How do you grip a surface crowded with both charges and rings? On this RNA 2',3'-cyclic phosphodiesterase from Dyadobacter, flexible arginines and lysines sit beside aromatic side chains and open loops. A binder has to accommodate them all, and ours is a 94-residue minibinder.

The target: MRRNRLFIGVAVGLDTAEQIQQHLPDLAFLRRQAPGNYHITLLFLGTVNELAVVVDRFESISFDSFTISIDSIQGFYQNDKLQGVYLNVADDLEALTDLNNQVKALFAEYSSQQYPTFVPHITLCRNLKGAEIKQAEAIIGHKFSEAIRFEALKIVLYDSFNLGFASQYTHVASVGANP

The starting binder: MTEEEIFDKAYNGFEFEHVNPKELEDIKQLLKEKLGEERFNRLIDIAENRPDDEEFSEEDKKFIISLAKELLDDEFAFYDLAIVLNYPDGYYLQ

Modelled complex:
Amino acid sequence: MRRNRLFIGVAVGLDTAEQIQQHLPDLAFLRRQAPGNYHITLLFLGTVNELAVVVDRFESISFDSFTISIDSIQGFYQNDKLQGVYLNVADDLEALTDLNNQVKALFAEYSSQQYPTFVPHITLCRNLKGAEIKQAEAIIGHKFSEAIRFEALKIVLYDSFNLGFASQYTHVASVGANP
Amino acid sequence: MTEEEIFDKAYNGFEFEHVNPKELEDIKQLLKEKLGEERFNRLIDIAENRPDDEEFSEEDKKFIISLAKELLDDEFAFYDLAIVLNYPDGYYLQ
């Protein structure tokens, strides 16, 4: 039986993703991700056995568009090791937090396991190795002179397992913001 | 594929969104069943003891390549190898 590893996220549009990449420090590993893969994770579901039930539930989500602001480059640490570099989402988090809460309530059997606190972010890279670690540490905490702002227009049900040897997530389903 | 390309695919070829402890435990059990206990334990030792800023030894690289070649036609097992090699302790944001 085919495995899956699902998560729900806010998609970042290609124009915004390109704007982000133009503002990043000149370090190749910060641009490792294709611009089309940028997202804000709302909830990890993991392995899902009843995919059709999850898709149907996901498609019932309704939300109004809202503004997202990105203000800085930050690092995620686990066991004192740098695990990833991300863009911090800041300012006016009410709408994003409400959407996260809606998703967590809708998928309560998945959300109770691993996610005690919502920290919205856009991951730039993971899997830092060798010299990349010290280079990343030198730029962690960098604040943009002006926040990068964009509209949250679409959420996607992603499958990260079906990447195979490709770098792009599979879009299992999507929901656009209300007209 | 050359051995260098196979190693590069296993070690650098994927971005992982999230690897939580429960999923990692299941992945490790599946790999142990596939590889046998001795090779699995060696893989885990290599992955867990890799310093952040060091390269694998040539001996460890050859071992990783041998596993990756065996699993190359099993996309699920190859993906699991890549997860364990890169995130032996798991990965998730706080």
């Amino acid at each position: 039986m085919r495995r899956n590893r699902l998560f729900i996220g806010v998609a970042v549009g290609l124009d915004t993703a390109e704007q982000i990449q133009q503002h990043l420090p000149d370090l190749a590993f910060l641009r490792r991700q294709a611009p089309g893969n940028y997202h804000i994770t709302l909830l990890f579901l993991g392995t899902v056995n009843e995919l059709a039930v999850v898709v149907d539930r996901f498609e019932s989500i309704s939300f109004d568009s809202f503004t997202i602001s990105i203000d800085s480059i930050q690092g995620f640490y686990q066991n004192d090791k740098l695990q990833g570099v991300y863009l911090n989402v800041a300012d006016d988090l009410e709408a994003l937090t409400d959407l996260n809460n809606q998703v967590k309530a809708l998928f309560a059997e998945y959300s109770s396991q691993q996610y005690p606190t919502f920290v919205p972010h856009i991951t730039l890279c993971r899997n830092l190795k060798g010299a990349e670690i010290k280079q990343a540490e030198a730029i962690i905490g960098h604040k943009f002179s002006e926040a990068i702002r964009f509209e949250a227009l679409k959420i996607v049900l992603y499958d990260s397992f079906n990447l195979g040897f490709a770098s792009q997530y599979t879009h299992v389903a999507s929901v656009g913001a209300n007209p | 594929m050359t051995e260098e390309e196979i190693f590069d695919k296993a070690y650098n070829g994927f971005e992982f969104e999230h690897v939580n402890p429960k999923e990692l435990e299941d992945i490790k059990q599946l790999l142990k069943e596939k590889l046998g206990e001795e090779r699995f334990n060696r893989l885990i030792d290599i992955a867990e003891n890799r310093p952040d800023d060091e390269e694998f030894s040539e001996e460890d690289k050859k071992f990783i390549i041998s596993l990756a070649k065996e699993l190359l036609d099993d996309e699920f097992a190859f993906y699991d190898l890549a997860i364990v090699l890169n995130y032996p302790d798991g990965y998730y944001l706080q």

Every structure and binding change here is a computational prediction, not an observation. Each mutant alters the binder and is compared with the working design, the best so far.

## Mutant 1

We change glutamate 15 to leucine and phenylalanine 76 to aspartate, and the result is superior by the score. Loop position 15 gives up a salt bridge to the target's Arg32. Helical position 76 trades contact with the target's Phe161 for a salt bridge and hydrogen bonds to Arg3. An acid plausibly suits that basic corner, and both substitutions enter the working design.

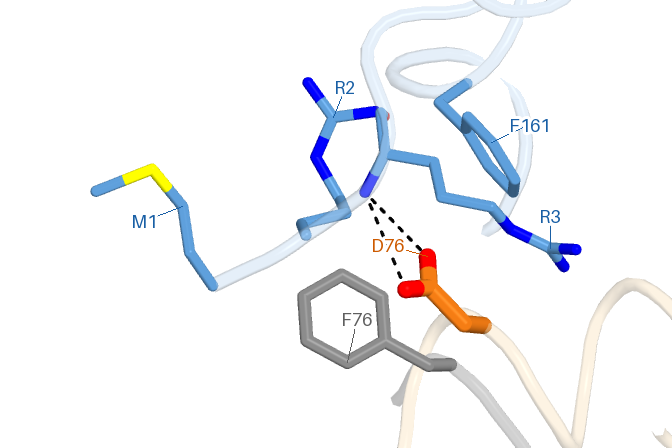
Phenylalanine 76 to aspartate near the target's Arg2, Arg3 and Phe161, with the old side chain gray, the new one orange and target residues blue. Here and below, any dashes link polar atoms that lie close in one sampled model; the description keeps to bonds found in a majority of the models.

## Mutant 2

Glutamate 17 to valine, aspartate 80 to glutamate and aspartate 89 to valine prove inferior. Position 80 keeps its salt bridge to the target's Arg3, but loop position 17 loses a backbone hydrogen bond to Arg126. Removing two acids beside so basic a surface may be the cost.

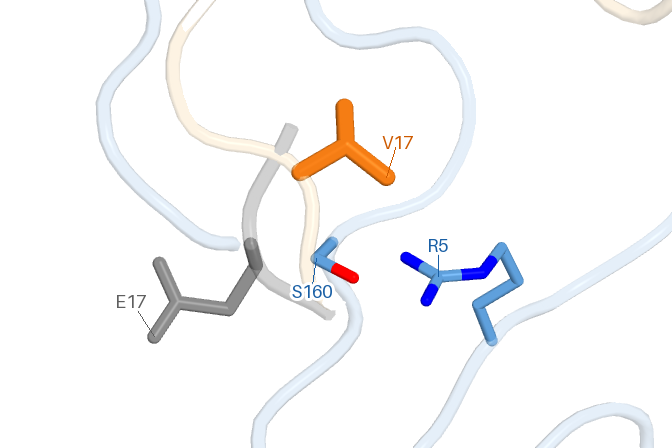
Glutamate 17 to valine near the target's Arg5 and Ser160, with the old binder overlaid on the new pose.

## Mutant 3

Aspartate 52 to arginine with leucine 93 to threonine leaves the score about level. The arginine hydrogen-bonds to the target's Gln83 and Leu128 backbone, while the threonine gives up leucine's snug fit against Phe76 and His121. Gain and loss may cancel, and we keep neither.

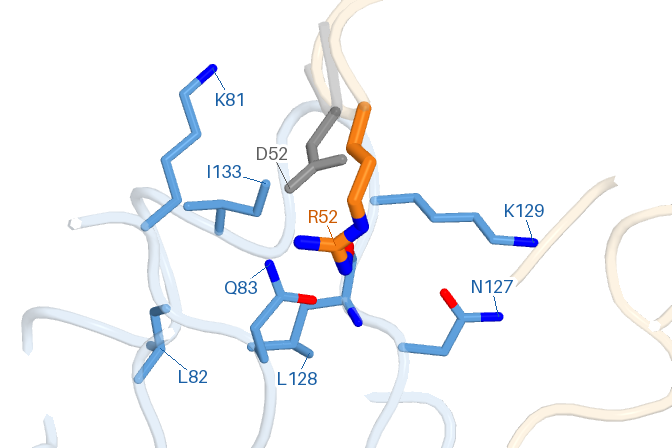
Aspartate 52 to arginine among the target's Lys81, Gln83 and Leu128.

## Mutant 4

Aspartate 53 to valine and tyrosine 79 to aspartate also make little difference. Either residue at 53 only grazes the target's Gly130. Helical position 79 exchanges contacts with the target's Arg5 and Phe161 for a salt bridge to Arg2, apparently an even trade. The working design stands.

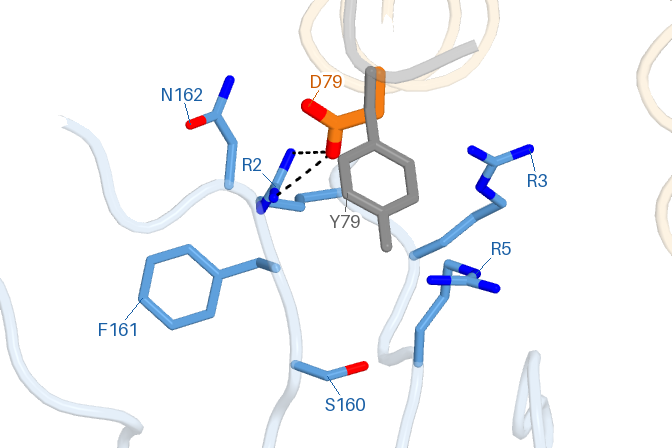
Tyrosine 79 to aspartate near the target's Arg2, Arg5 and Phe161.

## Mutant 5

Reversing two charges, glutamate 23 to lysine and aspartate 89 to arginine, gives an inferior mutant. Helical position 23 loses its salt bridge to the target's Arg5 and its contact with Phe44, and the new arginine finds no lasting partner. That broken ion pair is a likely contributor.

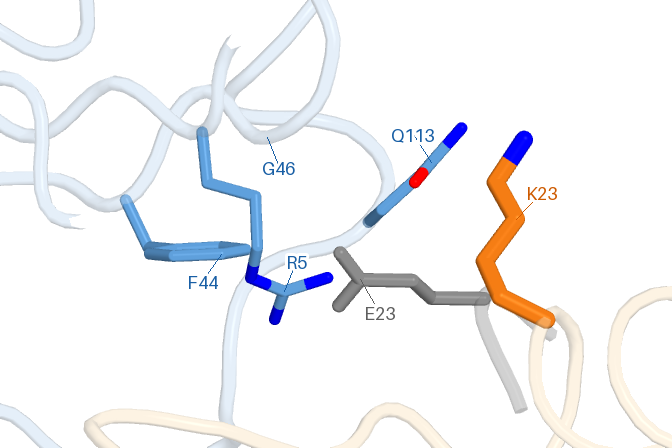
Glutamate 23 to lysine near the target's Arg5, Phe44 and Gln113.

## Mutant 6

Phenylalanine 16 to glycine scores about the same. The ring was only brushing the target's Arg126, and glycine hydrogen-bonds to that residue through its backbone. This loop side chain seems dispensable here, but without a gain we retain phenylalanine.

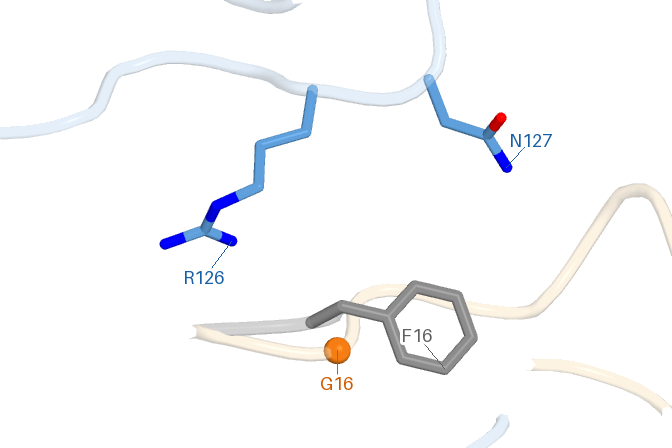
Phenylalanine 16 to glycine beside the target's Arg126 and Asn127.

## Mutant 7

Leucine 15 to arginine, proline 21 to valine and tyrosine 87 to glutamate come out superior. Where leucine hardly engaged, arginine hydrogen-bonds to the target's backbone at Arg126 and Asn127 and pairs with Glu132. The binder's new Glu87 forms a salt bridge to Arg126, while Val21 makes no persistent contact. Either new ion pair could help, and all three substitutions carry forward.

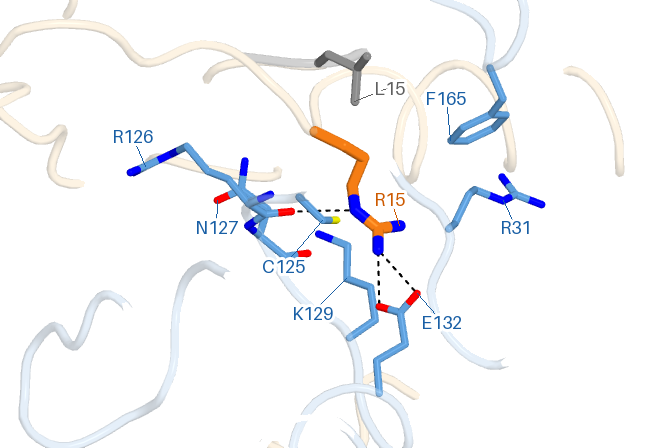
Leucine 15 to arginine near the target's Arg126, Asn127 and Glu132.

## Mutant 8

With tyrosine 11 to isoleucine and valine 19 to lysine, the design is far inferior. The tyrosine, in the first helix, lay against the target's Lys129, which isoleucine scarcely reaches. The new lysine adds positive charge without a firm partner, and the binder's Arg15 loses its backbone bond to Arg126. Either substitution may be unsettling that loop.

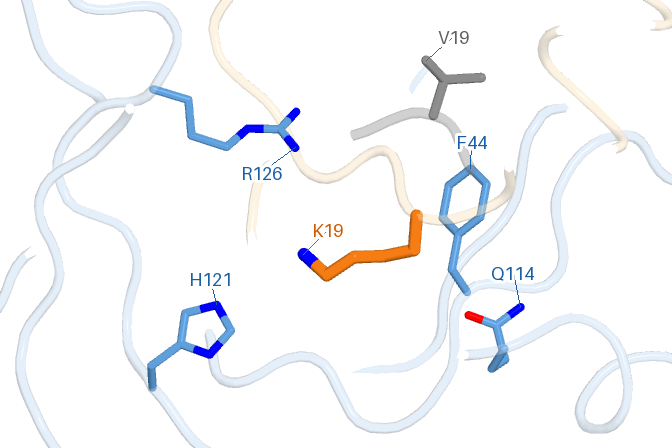
Valine 19 to lysine near the target's Phe44, Gln114 and Arg126, with the old binder overlaid on the new pose.

## Mutant 9

Histidine 18 to phenylalanine, leucine 30 to threonine and leucine 93 to glutamine roughly tie with the working design, which stays. The new ring loses a hydrogen bond to the target's Arg126 but preserves the contact with Phe44 and the backbone bond to Arg5, perhaps the parts that matter. Both leucines were marginal to this interface.

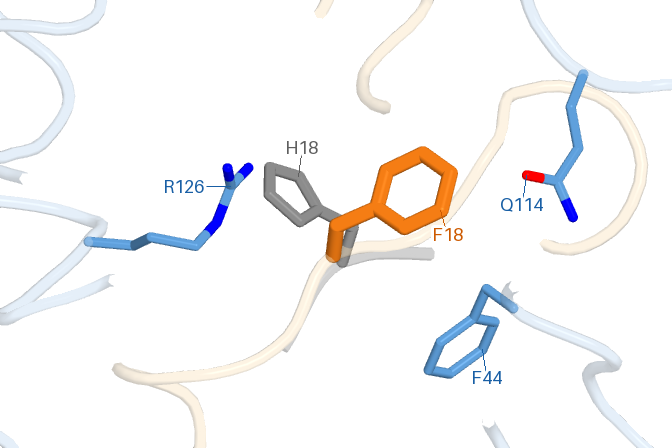
Histidine 18 to phenylalanine beside the target's Phe44 and Arg126.

## Mutant 10

Tyrosine 92 to leucine, on its own, is superior by the score. This tail position still rests against the target's Tyr115, and now also meets Gln78 through both close contact and a backbone hydrogen bond. The smaller side chain may let the tail settle closer. We adopt it.

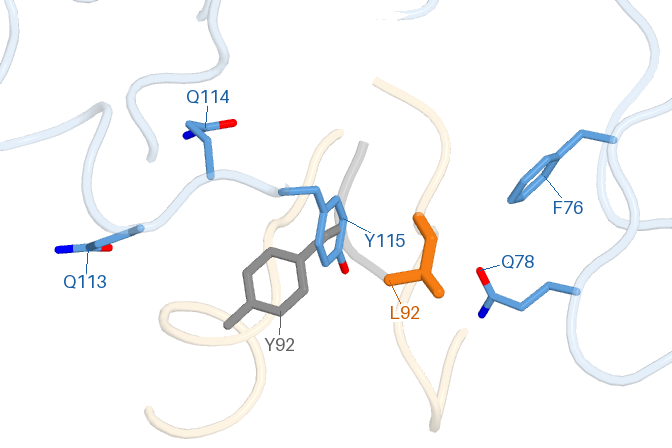
Tyrosine 92 to leucine near the target's Gln78 and Tyr115.

## Mutant 11

The score finds asparagine 20 to glutamine with tyrosine 91 to glutamine far inferior. Position 20 gains a hydrogen bond to the target's Gln114. The tail's tyrosine, however, spanned the target's Phe76, Gln83 and Arg126, and its replacement offers only a hydrogen bond to Arg126. Polar contacts probably cannot make up for that broad ring.

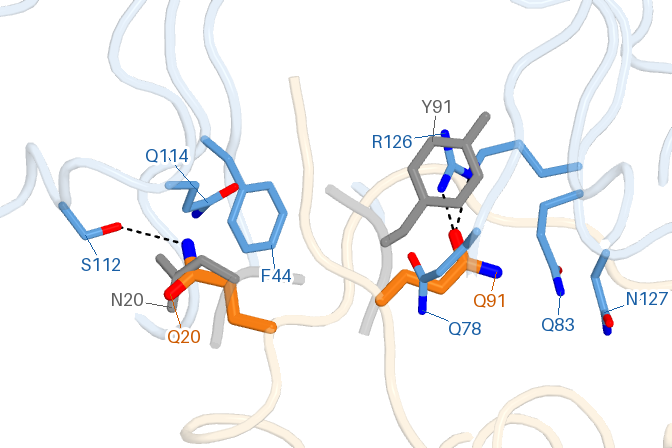
Tyrosine 91 to glutamine and asparagine 20 to glutamine, with the target's Gln83, Gln114 and Arg126.

## Mutant 12

Phenylalanine 14 to leucine and aspartate 76 to isoleucine yield a markedly inferior design. Loop position 14 keeps its backbone bond to the target's Asn127. Isoleucine still lies against the target's Arg2 and Arg3, but has neither aspartate's charge nor its hydrogen bond to the Arg3 backbone. That makes position 76 the likelier cause.

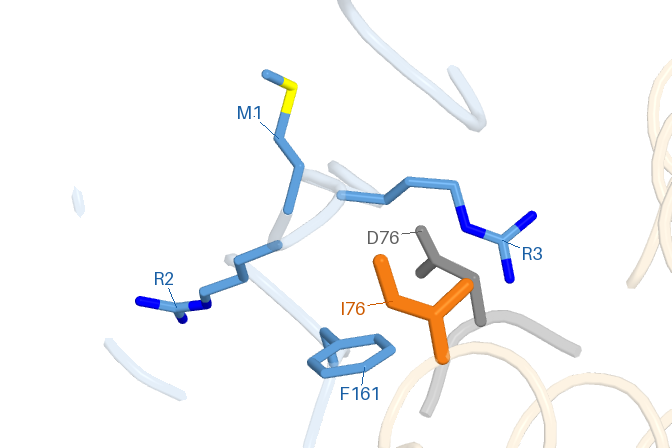
Aspartate 76 to isoleucine beside the target's Met1, Arg2 and Arg3.

## Mutant 13

Taking arginine 15 to leucine, alone, is inferior. The arginine sat close to like charges, the target's Arg31 and Lys129, yet it also lay along Asn127 and paired with Glu132. Leucine contacts just Asn162. Relief from repulsion seemingly fails to repay the lost reach.

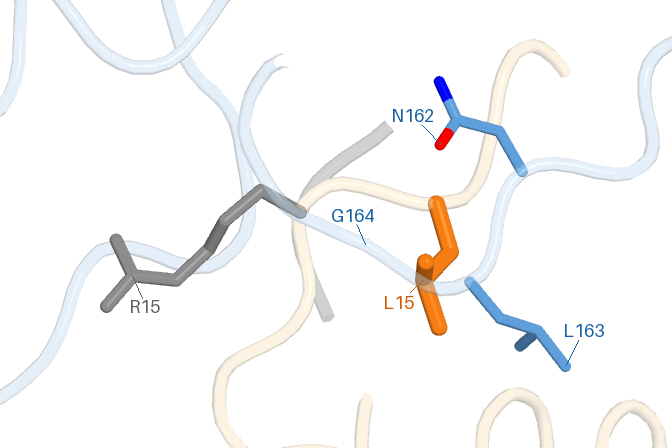
Arginine 15 to leucine near the target's Asn162 and Leu163, with the old binder overlaid on the new pose.

## Mutant 14

Arginine 15 to phenylalanine with leucine 93 to valine is superior by the score. The ring gives up the salt bridge but nestles among the target's Arg32, Gln33, Thr123, Arg126 and Phe165, while the binder's Gly13 gains a backbone bond to Phe165. Valine holds on only to the target's Phe76. A large, uncharged ring is the probable advantage, though it is not tested alone. Both substitutions stay.

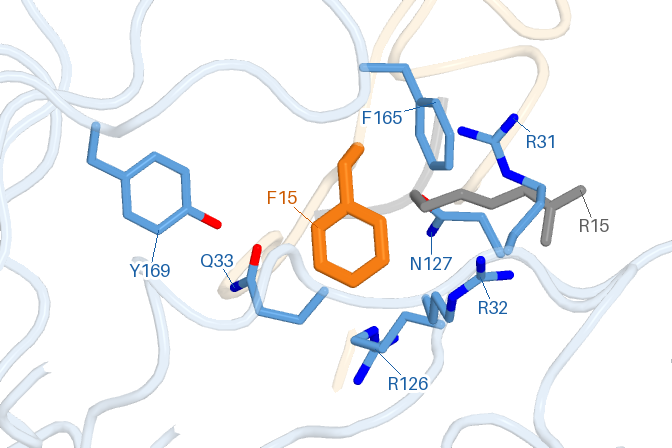
Arginine 15 to phenylalanine among the target's Arg32, Gln33, Arg126 and Phe165.

## Mutant 15

Glycine 13 to tyrosine, glutamate 48 to glutamine and aspartate 76 to histidine are together far inferior. Position 13 loses its backbone bond to the target's Phe165, perhaps because the loop needs glycine's flexibility. Histidine reaches the target's Phe161 but gives up the negative charge and the backbone bond to Arg3. Position 48 had little contact to lose.

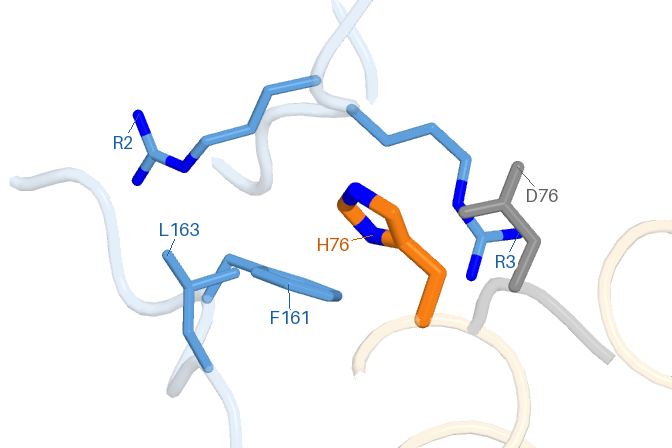
Aspartate 76 to histidine near the target's Arg2, Arg3 and Phe161.

## Mutant 16

For phenylalanine 15 to leucine with aspartate 89 to arginine, the verdict is strongly inferior. Of the ring's partners, leucine retains only the target's Phe165, and the binder's neighboring Gly13, Phe14 and Phe16 lose backbone bonds. Position 89 also forfeits a salt bridge to the target's Lys81. Both losses may count.

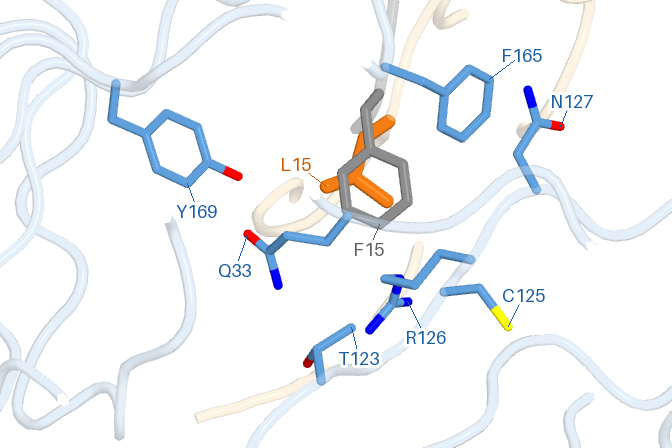
Phenylalanine 15 to leucine near the target's Gln33, Arg126 and Phe165.

## What this target wants

Mutant 14 is the best overall, far superior to the start by the score, with a confidently predicted interface.

Its sequence: MTEEEIFDKAYNGFFFEHVNVKELEDIKQLLKEKLGEERFNRLIDIAENRPDDEEFSEEDKKFIISLAKELLDDEDAFYDLAIVLNEPDGYLVQ

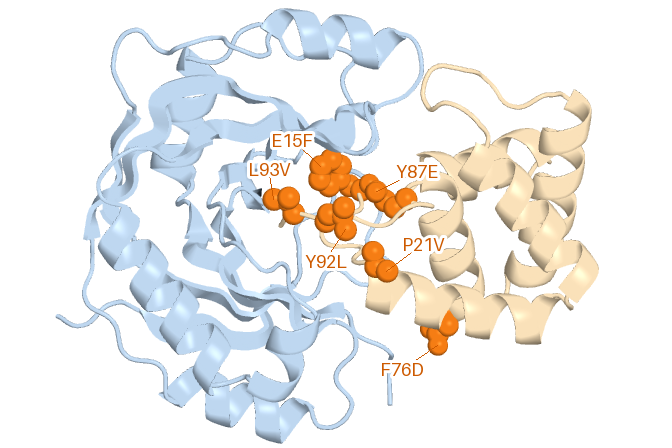
The final complex, with the target pale blue, the binder pale orange and side chains that differ from the start as orange spheres.

The predictions favor a binder loop, residues 13 to 18, that hydrogen-bonds to the target through its backbone. They favor glycine at 13 and a large side chain at 15, where phenylalanine features in the best design and arginine outperforms leucine.

Around that loop, they favor acids facing the target's basic residues: the binder's Glu23 at Arg5, Asp76 and Asp80 at Arg3, Glu87 at Arg126 and Asp89 at Lys81. Nonpolar contact appears to matter too, with the binder's Tyr11 against Lys129, Tyr91 against Arg126 and Leu92 against Gln78 and Tyr115. Binder positions 16, 53 and 93 look more tolerant.

The models discourage shrinking the rings at 11, 15 and 91, removing the acid at 17 or 76, and putting positive charge at 19, 23 or 89. Most of these substitutions come bundled with others, so the individual warnings remain inferences.